Scientist: How does a small protein grip a surface that combines greasy helical side chains with a strand edge carrying opposite charges? The target is 4a-hydroxytetrahydrobiopterin dehydratase from Sulfobacillus: MRLSQDKVVTELQHMPGWEWVSPGAIRKEFVFADFTGSVQFVGRTVHPANAMGHHPDIDIRYNRVLITLTTHDEGGVTAKDLELAQKLDLLE

The starting minibinder is: MKKFKVKTVEELEKALEELFKELGAEVSKDMAKAFLLSVRIRMKNGASLAVFPLPNGTVEIIVSRGGKEMAFLVPKEVLEEYIKELEEQ

Predicted complex (target, then binder):
């Protein structure tokens, strides 16, 4: 079920670095020492994403990984996006 | 845009090694695992890759450099076998 922007923004207050992106996604940039660190992080996301059946959009730029989460079938952010975001924070 | 069908792990390995050599990077187990996801990679030299797992069990890897694009069509099982071989090294 798609969450309102206000609800999502309230939840993001407890999720450092995650921000709302119009029209309905959340996004965080993870920064590493080098490209190897970025790639290793992305490799670590595979199992959690598969276990949830929910997958991020991933953009690697050198030592930076931009993760964007949304639920395409719902046209916005759902609880799955927030849950995966919290799991990804643990992989950092 | 030319599309190249990759049929074997050996073909995949050669293609990825040549590609990543041009990008100034190594193909690692973690990089190969990332190709099971939808991922975009941008390099400092302006080259980029876009990886799209398709519903039909094919992973499409689009390489862009110097204003030229090409695509590799990789069966998921070939990619998974390649990952397994990297894990055994």
């Amino acid at each position: 079920m798609r969450l309102s922007q206000d609800k999502v923004v309230t939840e993001l207050q407890h999720m450092p670095g995650w921000e709302w992106v119009s029209p309905g996604a959340i996004r965080k940039e993870f920064v590493f020492a080098d490209f190897t660190g970025s790639v290793q992080f992305v490799g670590r996301t595979v199992h959690p994403a598969n276990a949830m059946g929910h997958h991020p959009d991933i953009d690697i730029r050198y030592n930076r990984v931009l993760i964007t989460l949304t639920t395409h079938d719902e046209g916005g952010v759902t609880a799955k996006d927030l849950e995966l975001a919290q799991k990804l924070d643990l992989l950092e | 845009m030319k599309k190249f069908k990759v049929k074997t792990v050996e073909e995949l390995e050669k293609a990825l090694e040549e590609l990543f050599k041009e990008l100034g990077a190594e193909v690692s187990k973690d990089m190969a695992k990332a190709f099971l996801l939808s991922v975009r990679i941008r390099m400092k030299n302006g080259a980029s890759l876009a990886v799209f797992p398709l519903p039909n069990g094919t992973v499409e890897i689009i390489v862009s450099r110097g204003g030229k694009e090409m695509a590799f069509l990789v069966p998921k099982e070939v990619l998974e076998e390649y990952i397994k071989e990297l894990e055994e090294q």

Colleague: Initially, the binder's second strand hydrogen-bonds to the backbone of target Ile58 and Ile60, while its second helix and nearby residues cover target Phe35, Val39 and Val46. All structures and shifts in binding here are computed, not measured.

Scientist: What happens on changing binder lysine 44 to isoleucine?

Colleague: Predicted binding is essentially unchanged. Either side chain in this loop rests against target Tyr62, so the charge seems dispensable here. The starting design remains the incumbent.

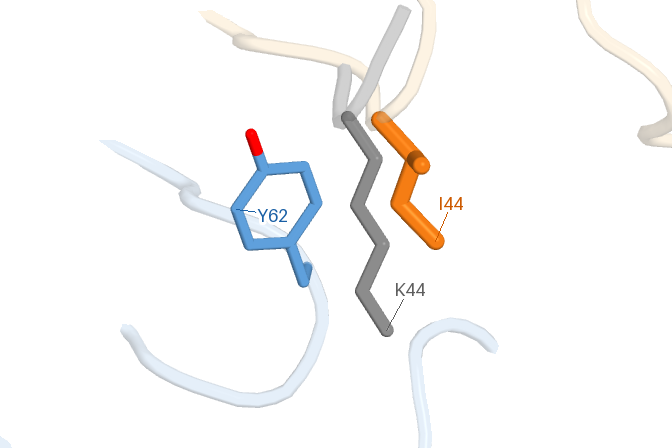
Lysine 44 to isoleucine beside target Tyr62, with the old side chain gray, the new one orange and target residues blue. Throughout, dashed lines are the polar contacts of just the one model drawn; the text counts only contacts that most of the models share.

Scientist: And alanine 34 to isoleucine with arginine 42 to glutamine?

Colleague: This mutant is predicted to boost binding and becomes the incumbent. On the second helix, Ala34 only grazes target Val42, whereas Ile34 packs against target Val39. On the second strand, Gln42 gives up arginine's salt bridge to target Asp59, but escapes the like charge of target Arg61 and adds a backbone hydrogen bond to Tyr62. Better packing or less repulsion could be responsible.

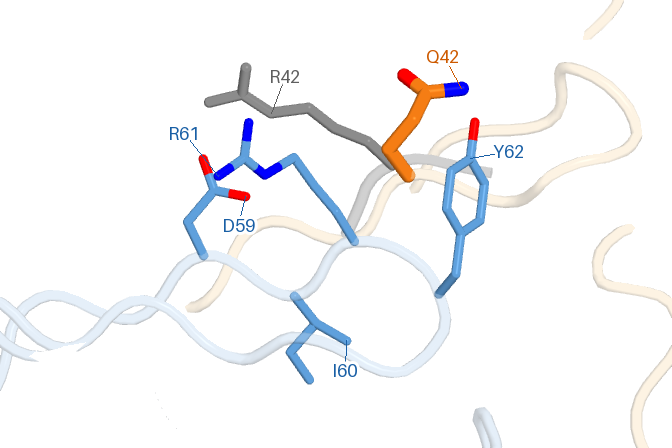
Arginine 42 to glutamine, with target Asp59, Ile60, Arg61 and Tyr62.

Scientist: What about aspartate 30 to glutamate with phenylalanine 52 to serine?

Colleague: The pair is predicted to boost binding, and both are kept. Glu30, on the second helix, meets target Gln40 as aspartate does, while position 52, on the third strand, has no lasting target contact either way. Binder Ile34 gains target Val42 and binder Leu37 gains target Ile58, suggesting a snugger fit.

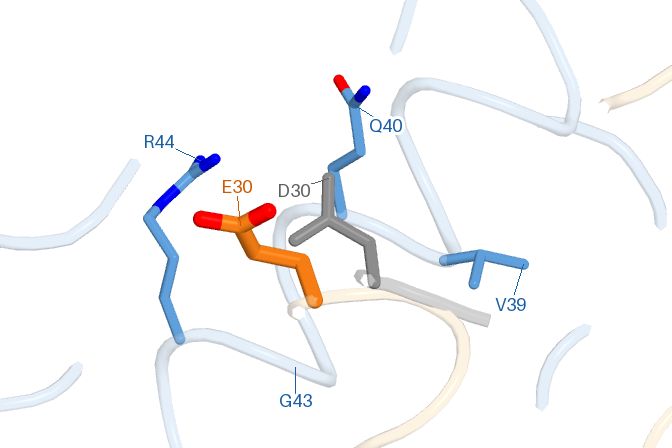
Aspartate 30 to glutamate, with target Val39, Gln40, Gly43 and Arg44.

Scientist: Phenylalanine 20 to lysine?

Colleague: It is predicted to boost binding, giving a new incumbent. Neither residue, on the first helix, keeps any contact with the target. Binder Gln42 gains packing with target Arg61 and Tyr62, and Leu37 loses target Ile58. The effect looks indirect, and the contacts leave its cause unclear.

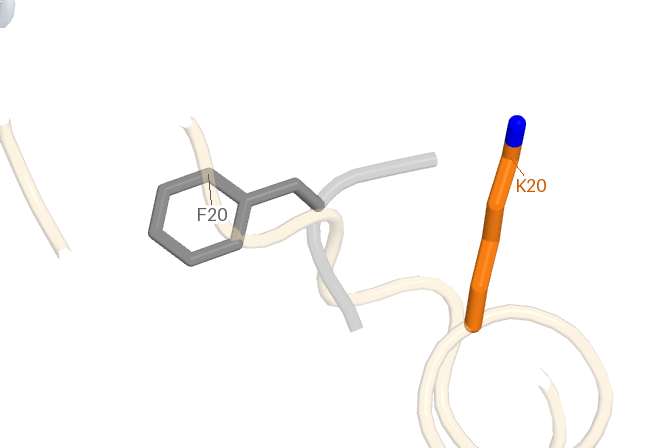
Phenylalanine 20 to lysine, with the old binder overlaid on the new pose and no target residue near enough to draw.

Scientist: Glutamine 42 to valine with lysine 44 to isoleucine?

Colleague: Together they are predicted to diminish binding sharply, so the incumbent stays. Gln42 and Lys44 normally lie against target Arg61 and Tyr62, but this mutant has no reliable placement. Since Ile44 is tolerated in the starting design, suspicion falls on valine, which may be too short and nonpolar for a spot beside arginine.

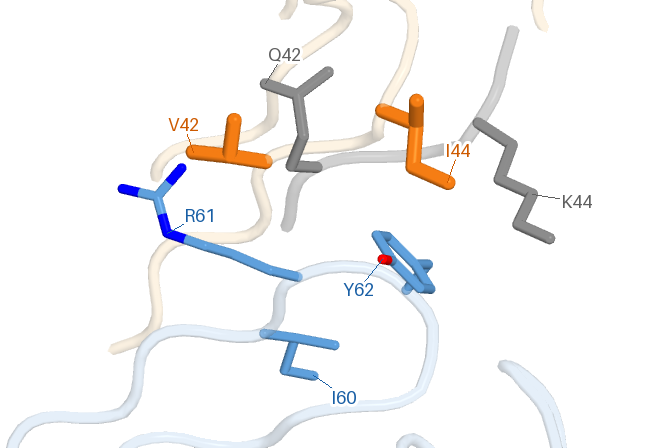
Glutamine 42 to valine and lysine 44 to isoleucine, with target Ile60, Arg61 and Tyr62.

Scientist: Isoleucine 41 to alanine?

Colleague: That is predicted to diminish binding and is not kept. From the second strand, Ile41 bridges target Phe35 and Ile60, whereas alanine reaches only Ile60. Binder Ile34 also loses target Val39. A lone methyl group probably leaves this hydrophobic space underfilled.

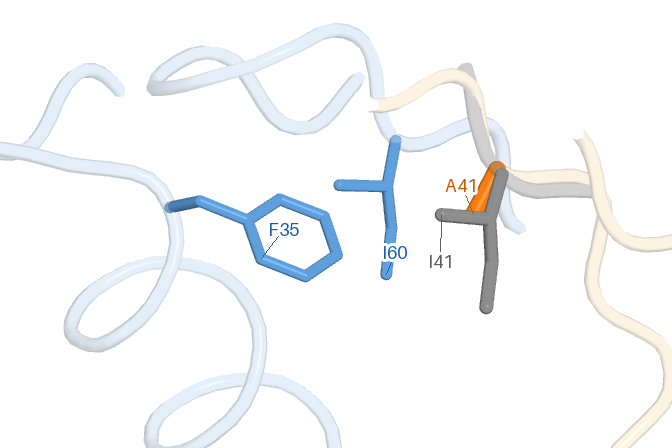
Isoleucine 41 to alanine, with target Phe35 and Ile60.

Scientist: Suppose isoleucines 34 and 41 both change to leucine?

Colleague: The mutant is predicted to diminish binding greatly and is set aside. Leu41 retains target Phe35 and Ile60, but Leu34 leaves target Val39 and Val42 for Ile60. Binder Met31 and Leu37 each lose a valine contact too. Leucine matches isoleucine in size but branches differently, so shape seems to matter at one or both positions.

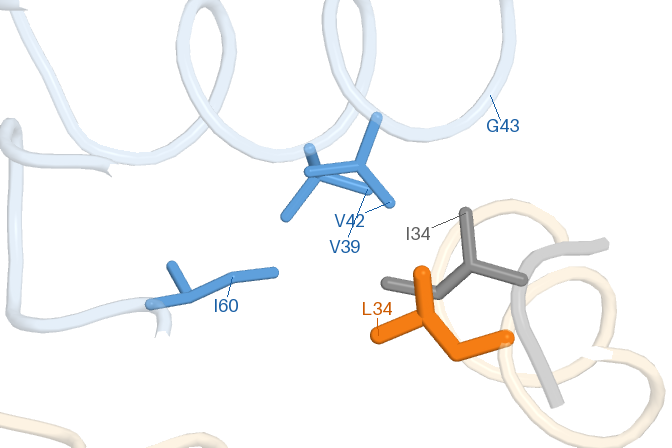
Isoleucine 34 to leucine, with target Val39, Val42, Gly43 and Ile60.

Scientist: Isoleucine 34 to valine with methionine 43 to glutamate?

Colleague: These are predicted to diminish binding severely, and neither is retained. No dependable arrangement emerges. Valine shortens the side chain covering target Val39 and Val42, while glutamate puts a charge where Met43, on the second strand, lies against target Phe35. Either could be costly.

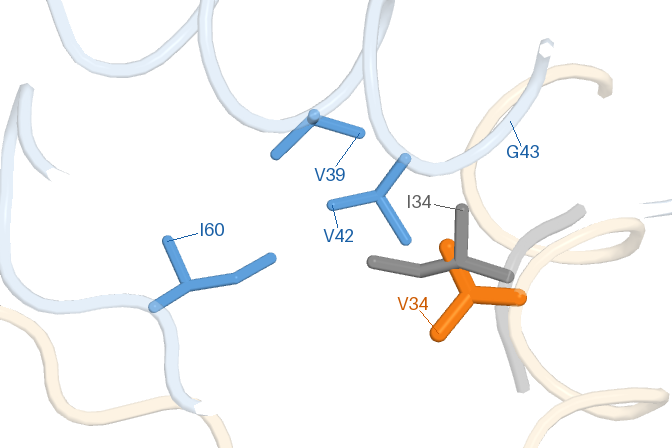
Isoleucine 34 to valine, with target Val39, Val42, Gly43 and Ile60.

Scientist: Glutamate 30 to arginine?

Colleague: Arginine is predicted to diminish binding steeply, so glutamate stays. In the incumbent, Glu30 only brushes target Val39 and Gln40, and Arg30 does likewise. Positive charge or extra bulk may be unwelcome, but the contacts don't explain so large a drop.

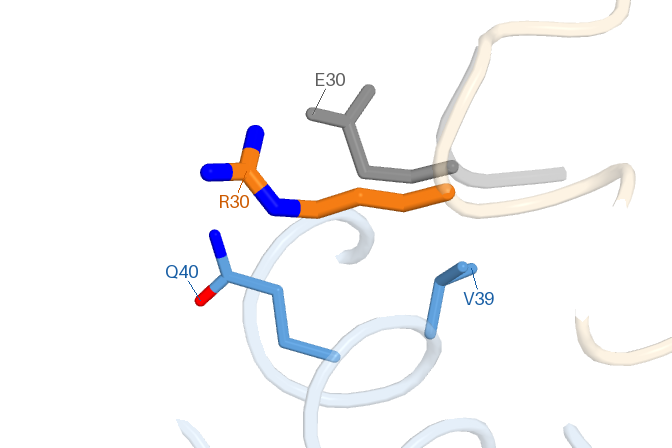
Glutamate 30 to arginine, with target Val39 and Gln40.

Scientist: Methionine 31 to leucine with arginine 40 to phenylalanine?

Colleague: The combination is predicted to diminish binding heavily and is dropped. In the incumbent, Met31 reaches from the second helix to target Phe35 and Val39, and Arg40 pairs its backbone with target Ile58 and Ile60. The mutant's position on the target is too uncertain to show which change disrupts the fit.

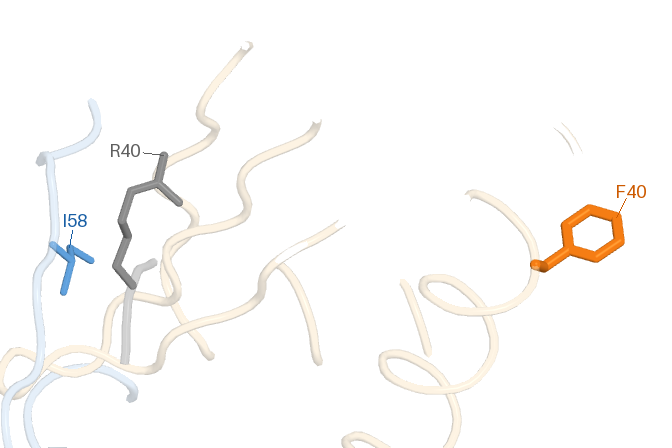
Arginine 40 to phenylalanine near target Ile58, with the mutant overlaid on the earlier design's pose.

Scientist: And glutamate 30 back to aspartate?

Colleague: The reversal is predicted to diminish binding, and the incumbent holds. Asp30 sits more closely against target Gln40, yet binder Met31 loses target Val39 and Leu37 loses target Val42. With charge unchanged, the shorter side chain may seat the helix differently. This suggests glutamate contributes to the earlier paired gain.

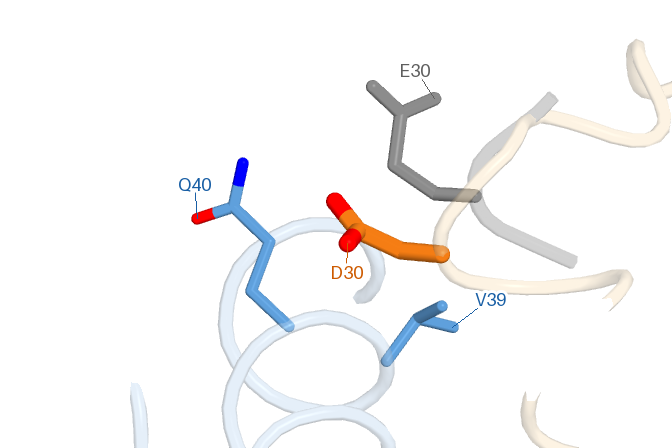
Glutamate 30 to aspartate, with target Val39 and Gln40.

Scientist: Serine 38 to phenylalanine?

Colleague: It is predicted to diminish binding markedly and is not adopted. Ser38, in the loop before the second strand, skims target Ile58, whereas phenylalanine finds no stable partner. The binder shifts, and its Ile34, Leu37 and Gln42 all lose packing. Perhaps the loop cannot accommodate a ring in its original position.

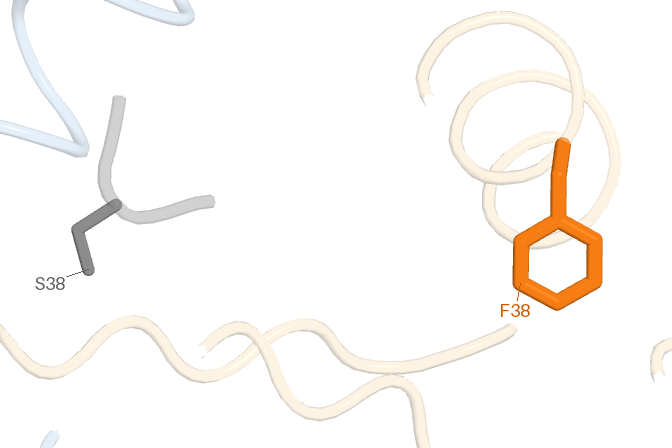
Serine 38 to phenylalanine, with the old binder overlaid on the new pose and no target residue near enough to draw.

Scientist: The binder's valine 39 to asparagine?

Colleague: Asparagine is predicted to diminish binding, so valine remains. On the second strand, valine touches target Ile58 and Ile60. Asn39 keeps only Ile58, and binder Leu37 loses target Val42. A polar amide is probably a poor match for these hydrocarbon neighbors.

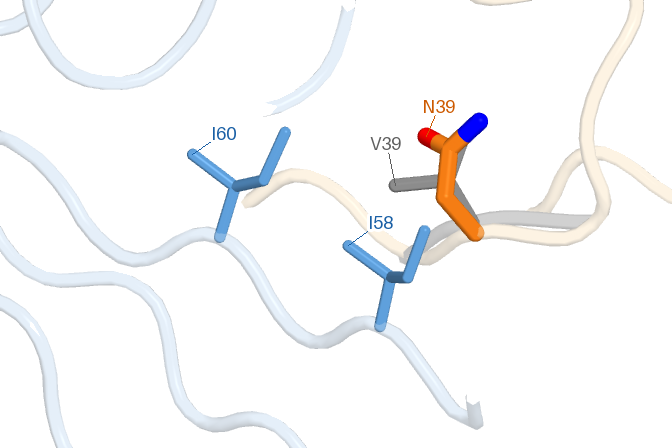
Valine 39 to asparagine, with target Ile58 and Ile60.

Scientist: Methionine 31 to leucine with lysine 44 to alanine?

Colleague: This mutant is predicted to diminish binding substantially, leaving the incumbent in place. Ala44 still touches target Tyr62, while Leu31 keeps target Val39 but misses Phe35. Methionine's flexible reach may matter, since both Leu31 mutants fare poorly, though each carries a second change.

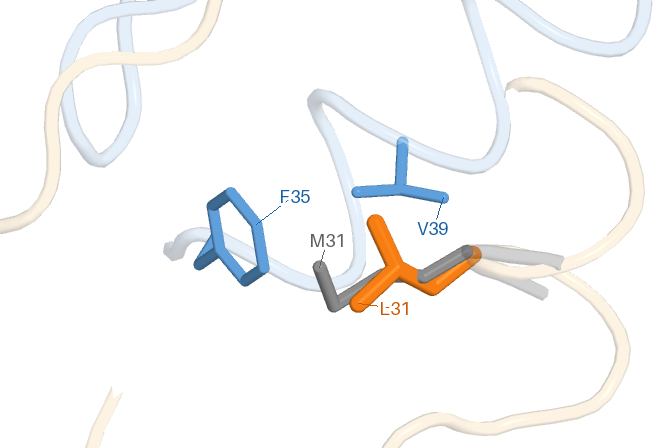
Methionine 31 to leucine, with target Phe35 and Val39.

Scientist: Binder valine 39 to phenylalanine?

Colleague: The change is predicted to diminish binding strongly and is discarded. Phe39 retains target Ile58 but loses Ile60, and binder Leu37 leaves target Val42. Hydrophobicity alone seems insufficient, with the ring probably too bulky here.

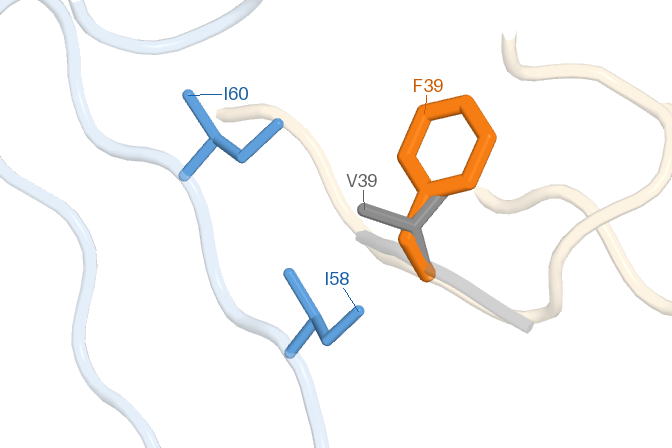
Valine 39 to phenylalanine, with target Ile58 and Ile60.

Scientist: Glutamate 30 to asparagine with valine 39 to leucine?

Colleague: Predicted binding holds about level, and the incumbent stands. Asn30 grazes target Val39 and Gln40 just as glutamate does. Leu39 keeps target Ile58 without Ile60, and binder Ile34 and Leu37 each lose a valine contact. Those losses therefore cannot alone explain the earlier declines. Leucine may be tolerated as a moderately sized aliphatic residue, or the changes may offset each other.

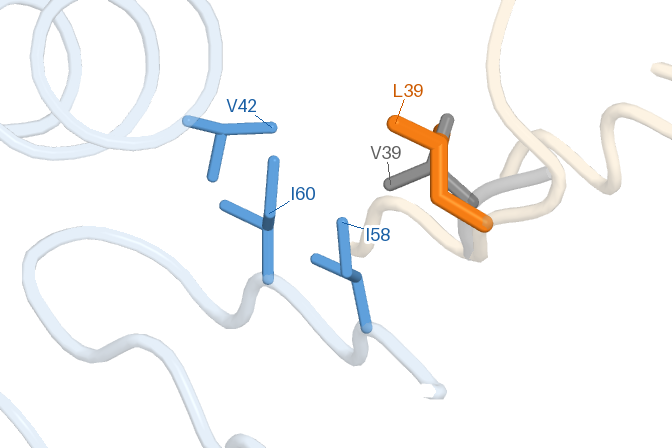
Valine 39 to leucine, with target Val42, Ile58 and Ile60.

Scientist: Which design comes out best overall?

Colleague: The one carrying Lys20, Glu30, Ile34, Gln42 and Ser52. It has a confidently modelled interface and is predicted to bind far better than the start: MKKFKVKTVEELEKALEELKKELGAEVSKEMAKIFLLSVRIQMKNGASLAVSPLPNGTVEIIVSRGGKEMAFLVPKEVLEEYIKELEEQ

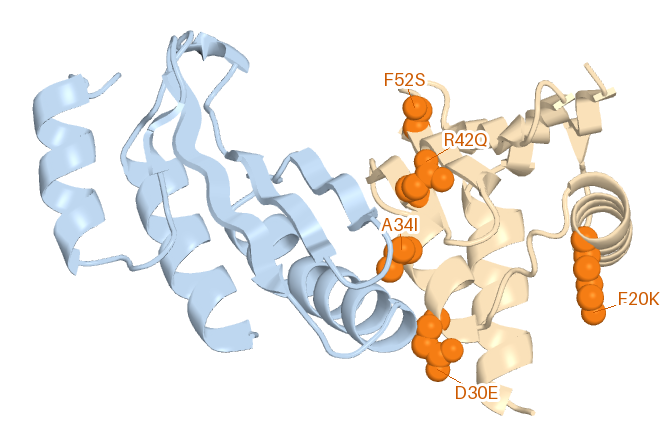
The whole final complex, with the target pale blue, the binder pale orange and side chains that differ from the start as orange spheres.

Scientist: So what does this target want from a binder?

Colleague: The predictions favor strand pairing beside a closely fitted hydrophobic patch. Binder positions 40 and 42 hydrogen-bond through their backbones to target Ile58, Ile60 and Tyr62, with neutral, polar glutamine favored beside target Arg61. Binder Met31, Ile41 and Met43 cover target Phe35, while Ile34 and Leu37 cover the helical valines. Position 39 suits a compact aliphatic residue against target Ile58 and Ile60. At the margins, the predictions favor a small residue at 38 and glutamate at 30, though asparagine may serve there, and they allow some latitude at 44.

They disfavor rings at binder positions 38 and 39, asparagine at 39, alanine at 41, and arginine or aspartate at 30. Paired changes also argue, less firmly, against valine at 42, charge at 43 and leucine at 31, 34 or 41.